Our target was a bacterial MoaD/ThiS family protein: MKVKVKFFATFRELFGGEAKEVELGSGSNIQDLLNLLCDSRQRRQEIFDRSGKLRPYIKILKNGRDIKFLEGVRIELEGEPIQFLGGIHAKLADGDMVAIFPPVGGG

The starting binder was an antibody Fv: VH: EVQLQESGPSLVKPSQTLSLTCSVTGDSISSGDLSWIRKFPGNKLEYMGYIFANGYTKYHPSLKSRISITRDTSKNQYYLQLNSVTTEDTATYYCASDIGEVWGAGTTVTVSS VL: DIVLTQSPATLSVTPGDSVSLSCRASQSVNNYLHWYQQKSHESPRLLIKYATTRESGIPSRFSGSGSGTDFTLSINSVETEDFGMYFCQQDHSLEPTFGGGTKLEIK

The site combined helical residues Gln31, Asn35, Arg41, Gln42 and Arg44 with loop residues Cys38 to Ser40 and Phe48 to Gly52. Target residues carry no prefix, while H: and L: mark the antibody's heavy and light chains, each numbered sequentially. Every structure and binding effect here was computed, not measured.

Initially, H:Asp33, H:Asp98 and L:Asp91 formed salt bridges with Arg41, and H:Asp33 also paired with Arg44. H:Phe52 lay against Arg44, Phe48 and Gly52. Each design was built on the best so far, the template.

We began with L:His92Arg in CDR-L3, and the binder was predicted to bind less readily. Histidine had only grazed Ser40, Arg41 and Gln42. Arginine made a backbone hydrogen bond with Arg41, but L:Leu94 lost its own to Asp39 and H:Asn54 left Gly52, which may have outweighed the gain.

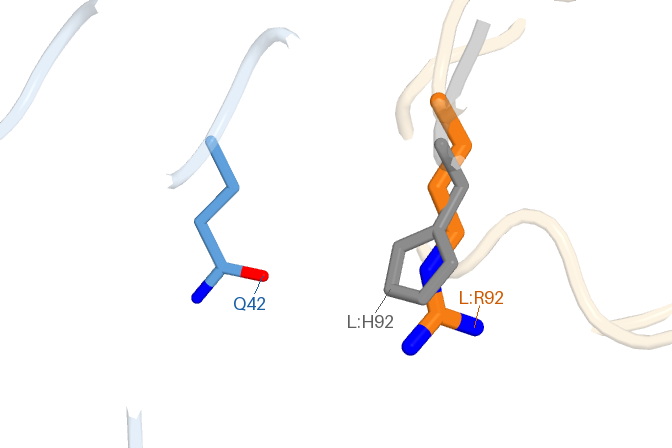
L:His92Arg near Gln42, with the old side chain gray, the new one orange and the target blue. Each close-up shows one of several predicted models, with close polar atoms joined by dashes; the text follows the consensus of the predictions, so the two can differ.

Introduced together, H:Phe52Gly, H:Asp98Gly and L:Asp91Tyr severely compromised predicted affinity. No reliable pose emerged. The mutations removed the ring against Phe48 and acidic partners of Arg41, so both packing and charge pairing probably suffered.

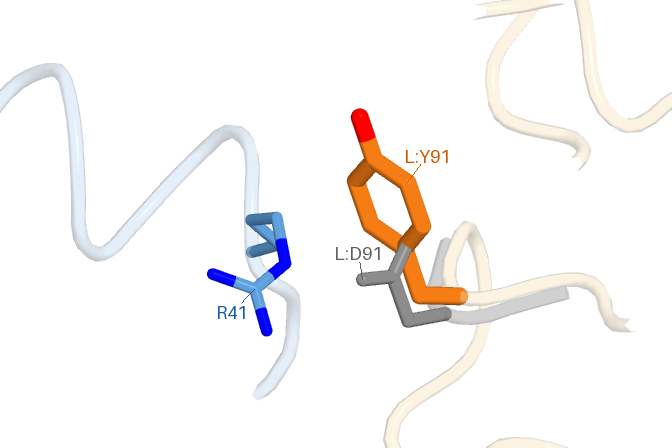
L:Asp91Tyr beside Arg41, with the variant overlaid on the template's pose.

With L:Ser93Ile in CDR-L3, predicted affinity rose sharply. Like serine, isoleucine merely brushed Asp39 and Ser40. Its neighbor L:Leu94, however, now packed against Arg41 and Arg44, while H:Tyr50 let go of Arg44 and H:Ile99 of Arg41. The branched side chain may have helped indirectly, by settling the loop. This became the template.

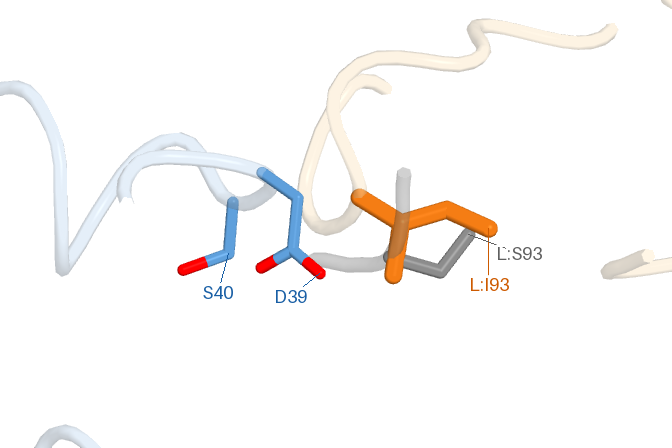
L:Ser93Ile beside Asp39 and Ser40.

For modelled binding, H:Ser30Ala and H:Ser31Glu in CDR-H1, joined by L:His92Arg, were beneficial. Glutamate kept serine's packing against Arg50 and added a salt bridge, a plausible source of the gain, though no mutation was isolated. Alanine, like the serine before it, hardly reached the target, and L:Arg92 kept a backbone bond to Arg41 that histidine already made in this template. All three were carried forward.

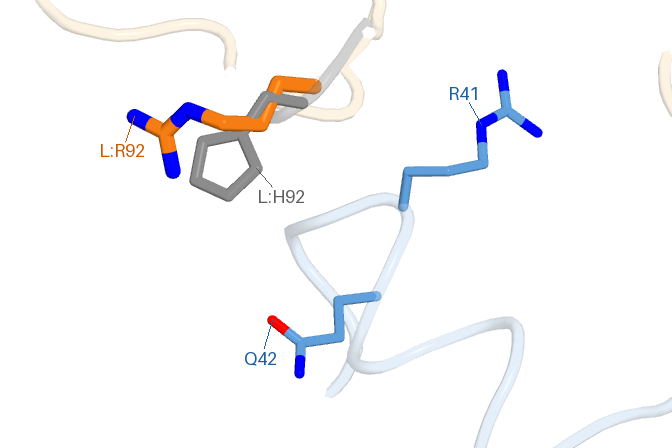
L:His92Arg beside Arg41 and Gln42.

Given H:Gly32Ala, H:Phe52Trp and L:Leu94Pro, the binder was expected to bind far less readily. Alanine lost glycine's backbone bond to Arg50. Proline, which has no amide hydrogen, lost leucine's bond to Asp39 and packed against that residue alone. Tryptophan reached Asn35 and Cys38 but left Gly52, and the salt bridges from H:Glu31 to Arg50 and H:Asp33 to Arg41 disappeared.

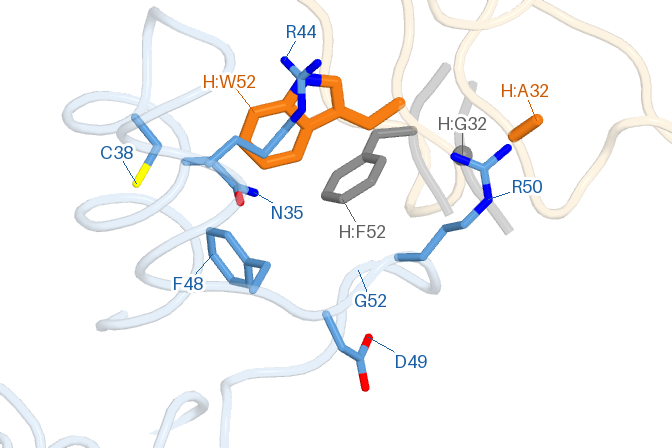
H:Phe52Trp and H:Gly32Ala among Asn35, Cys38, Arg44, Phe48 and Arg50.

The combination of H:Tyr50Trp, H:Asn54Ile and L:Tyr32Arg gave a much poorer predicted affinity. The complex could not be placed with confidence. H:Tyr50 had only skimmed Arg44, but isoleucine could not reproduce asparagine's side-chain hydrogen bonding to Asn35. Arginine replaced a tyrosine that lay on Arg41 and bonded to Gln45, possibly bringing like charges together.

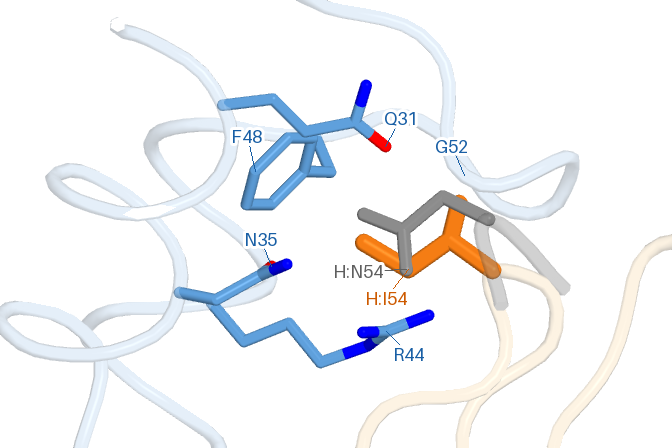
H:Asn54Ile near Gln31, Asn35 and Gly52.

When H:Glu31Gly, H:Asp33Asn and H:Ala53Ser went in, computed affinity fell steeply. There was no dependable pose to inspect. The template's salt bridges from these positions to Arg50, Arg41 and Arg44 could no longer form, and the alanine against Ser51 had turned polar, but the blame could not be apportioned.

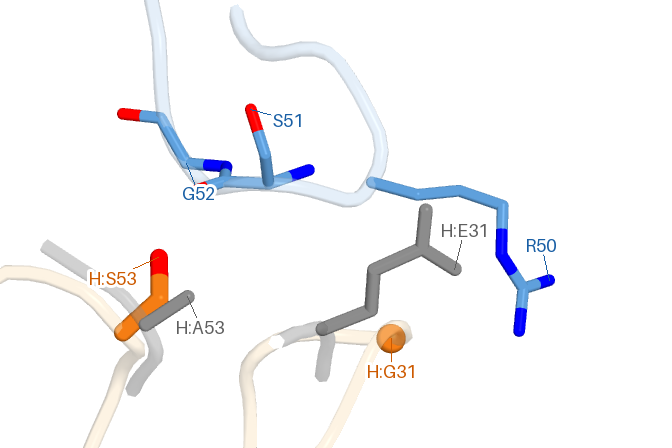
H:Ala53Ser and H:Glu31Gly near Arg50, Ser51 and Gly52.

For predicted binding, H:Gly32Trp, H:Asn54Leu and L:Arg92Tyr were highly detrimental. The binding geometry was left uncertain. Tryptophan may have crowded the spot where glycine's backbone met Arg50, and leucine offered no polar group to Asn35. The contact L:Arg92 had made with Arg41 used only backbone, so tyrosine's role was unclear.

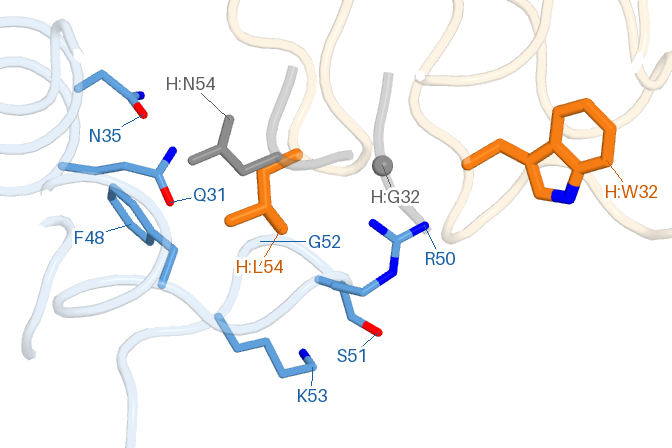
H:Asn54Leu and H:Gly32Trp near Asn35, Arg50 and Gly52, with the variant overlaid on the template's pose.

Carrying H:Asp33Glu, H:Phe52Ile and L:Asp91Tyr, the binder engaged the target far less readily in the prediction. It found no convincing pose. Glutamate kept the charge facing Arg41 and Arg44 but lengthened its reach, isoleucine lacked the flat ring that had met Phe48, and tyrosine gave up a salt bridge to Arg41.

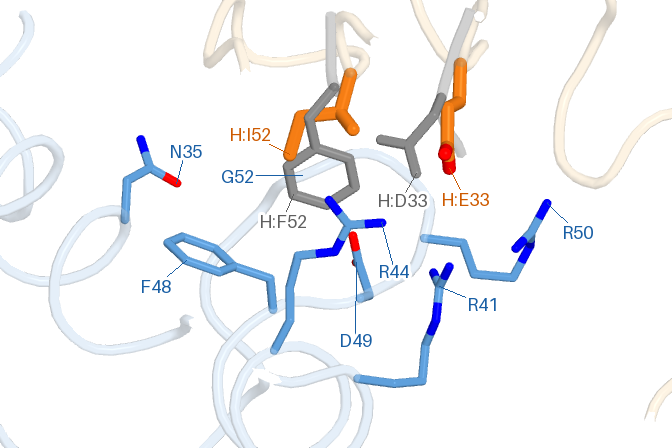
H:Phe52Ile and H:Asp33Glu near Arg41, Arg44 and Phe48, with the variant overlaid on the template's pose.

Brought in together, H:Glu31Asp, L:Tyr32Phe and L:Asp91Phe left expected affinity badly compromised. Again the pose was unresolved. The first mutation shortened the acid paired with Arg50, and the second removed a hydroxyl from the residue bonded to Gln45. The third, chemically the most drastic, put a nonpolar ring in place of a counter-charge to Arg41.

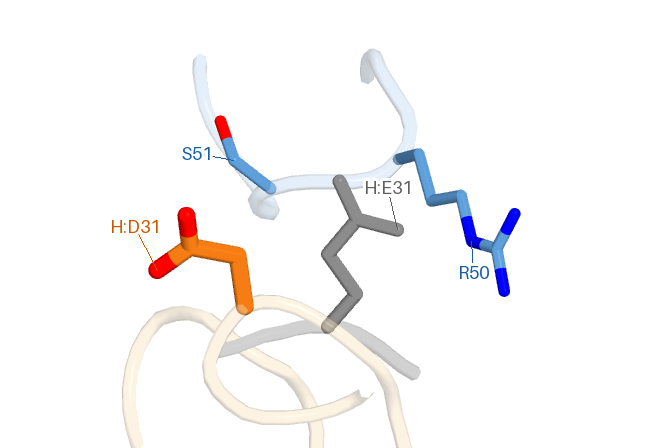
H:Glu31Asp beside Arg50 and Ser51.

Through H:Leu34Trp alone, in CDR-H1, predicted affinity fell. Neither residue made lasting contact with the target. Yet H:Glu31 and H:Gly32 both lost their hold on Arg50, while H:Tyr50 gained a hydrogen bond to Arg41. The larger side chain may have shifted the loop in this template.

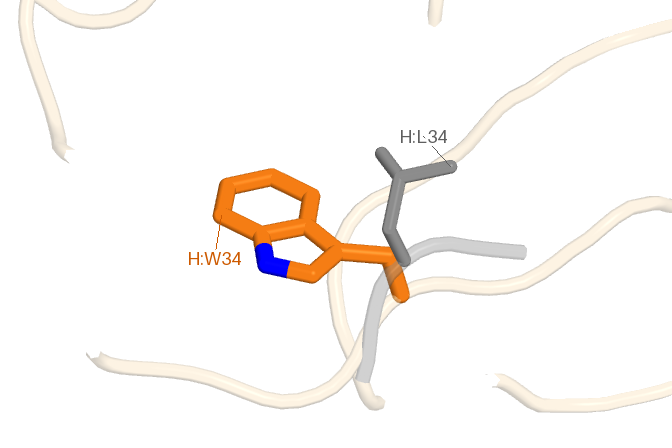
H:Leu34Trp, with no target residue close enough to be drawn.

For computed binding, H:Gly32Phe was strongly detrimental. Glycine's backbone bond to Arg50 gave way to a glancing contact, and the salt bridges from H:Glu31 to Arg50 and H:Asp33 to Arg41 vanished. Light-chain tyrosines gained contacts with Gln42 and Gln45, evidently too little to compensate. Together with the alanine and tryptophan designs, this suggested that the loop needed glycine's small size or flexibility.

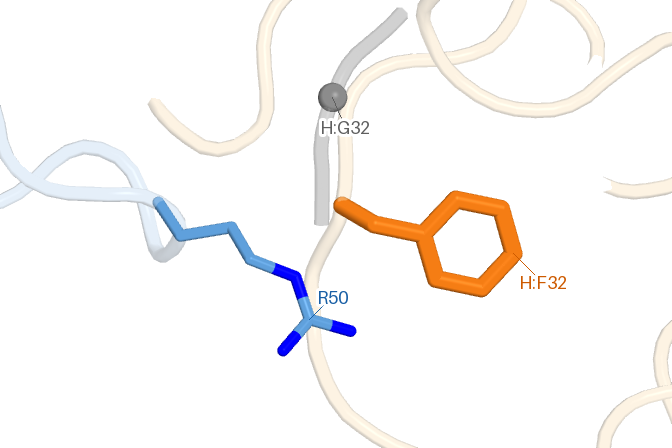
H:Gly32Phe beside Arg50.

With H:Glu31Asn, H:Asp33Gln and H:Leu34Trp, the binder was predicted to bind more readily. Asparagine gave up the salt bridge but packed against both Arg50 and Ser51. Glutamine traded aspartate's salt bridges for a hydrogen bond to Arg44, and tryptophan still stayed off the target. H:Asp27 took up a salt bridge to Arg50 as H:Asp98 lost one, and L:Tyr32 released Gln45. These contacts did not readily explain the gain, though the new neighbors may have accommodated the tryptophan better. This became the template.

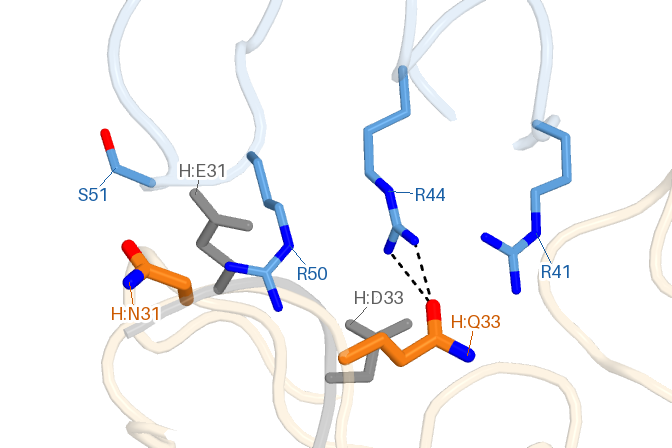
H:Glu31Asn and H:Asp33Gln near Arg41, Arg44, Arg50 and Ser51.

Introducing H:Asn31Val, H:Phe52Gly and L:Leu94Phe greatly reduced modelled affinity. No trustworthy pose resulted. Valine replaced a polar residue against Arg50 and Ser51, glycine removed the ring against Phe48, and phenylalanine may have been too bulky for leucine's place between Asp39 and Arg44.

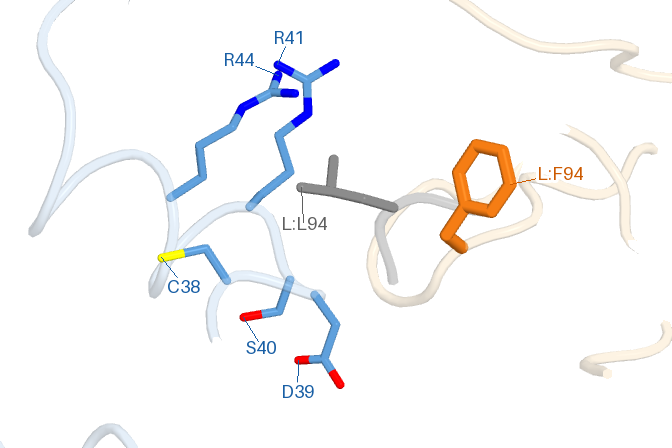
L:Leu94Phe near Asp39, Arg41 and Arg44, with the variant overlaid on the template's pose.

With L:Leu94Gln, predicted affinity dropped sharply. Leucine had bonded to the Asp39 backbone and packed against Asp39, Ser40, Arg41 and Arg44, whereas glutamine only grazed the first two. L:Arg92 also lost its bond to Arg41. H:Tyr50 and H:Ile99 regained their early contacts, but the site appeared to prefer leucine's nonpolar surface, perhaps against the arginines' aliphatic stems.

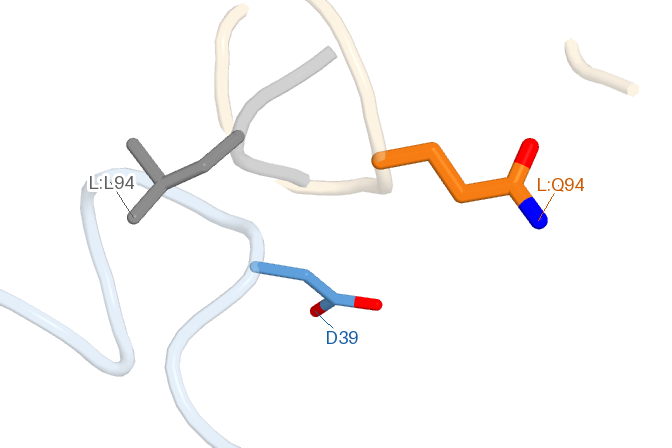
L:Leu94Gln near Asp39, with the old binder overlaid on the new pose.

The best design overall therefore carried H:Ser30Ala, H:Ser31Asn, H:Asp33Gln, H:Leu34Trp, L:His92Arg and L:Ser93Ile. It was predicted to bind far better than the start, with a confidently modelled interface.

Its sequence was: VH: EVQLQESGPSLVKPSQTLSLTCSVTGDSIANGQWSWIRKFPGNKLEYMGYIFANGYTKYHPSLKSRISITRDTSKNQYYLQLNSVTTEDTATYYCASDIGEVWGAGTTVTVSS VL: DIVLTQSPATLSVTPGDSVSLSCRASQSVNNYLHWYQQKSHESPRLLIKYATTRESGIPSRFSGSGSGTDFTLSINSVETEDFGMYFCQQDRILEPTFGGGTKLEIK

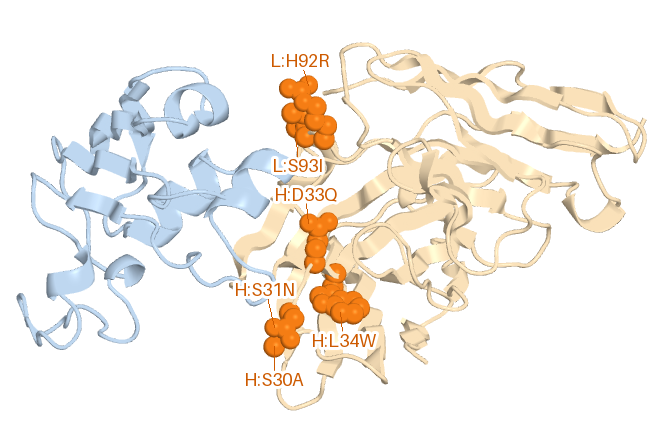
The final complex, with the target pale blue, the binder pale orange and side chains that differ from the start as orange spheres.

So what did this target want? The predictions favored a binder organized around its arginines, with acids at H:Asp98 and L:Asp91 for Arg41, a ring at L:Tyr32 against it, and H:Asp27 paired with Arg50. At H:31 and H:33, neutral amides served in the right company, so more salt bridges were not always better. H:Phe52 supplied aromatic packing and H:Asn54 a polar partner for Asn35. Designs replacing either, or L:Asp91, all fared badly, though always with other mutations present.

The clearest preferences came from single mutations: glycine at H:32, isoleucine over serine at L:93, and leucine at L:94. The predictions argued against bulk at H:32 and polar glutamine at L:94, and against assuming that L:Arg92 or H:Trp34 would help outside the combinations in which they were kept.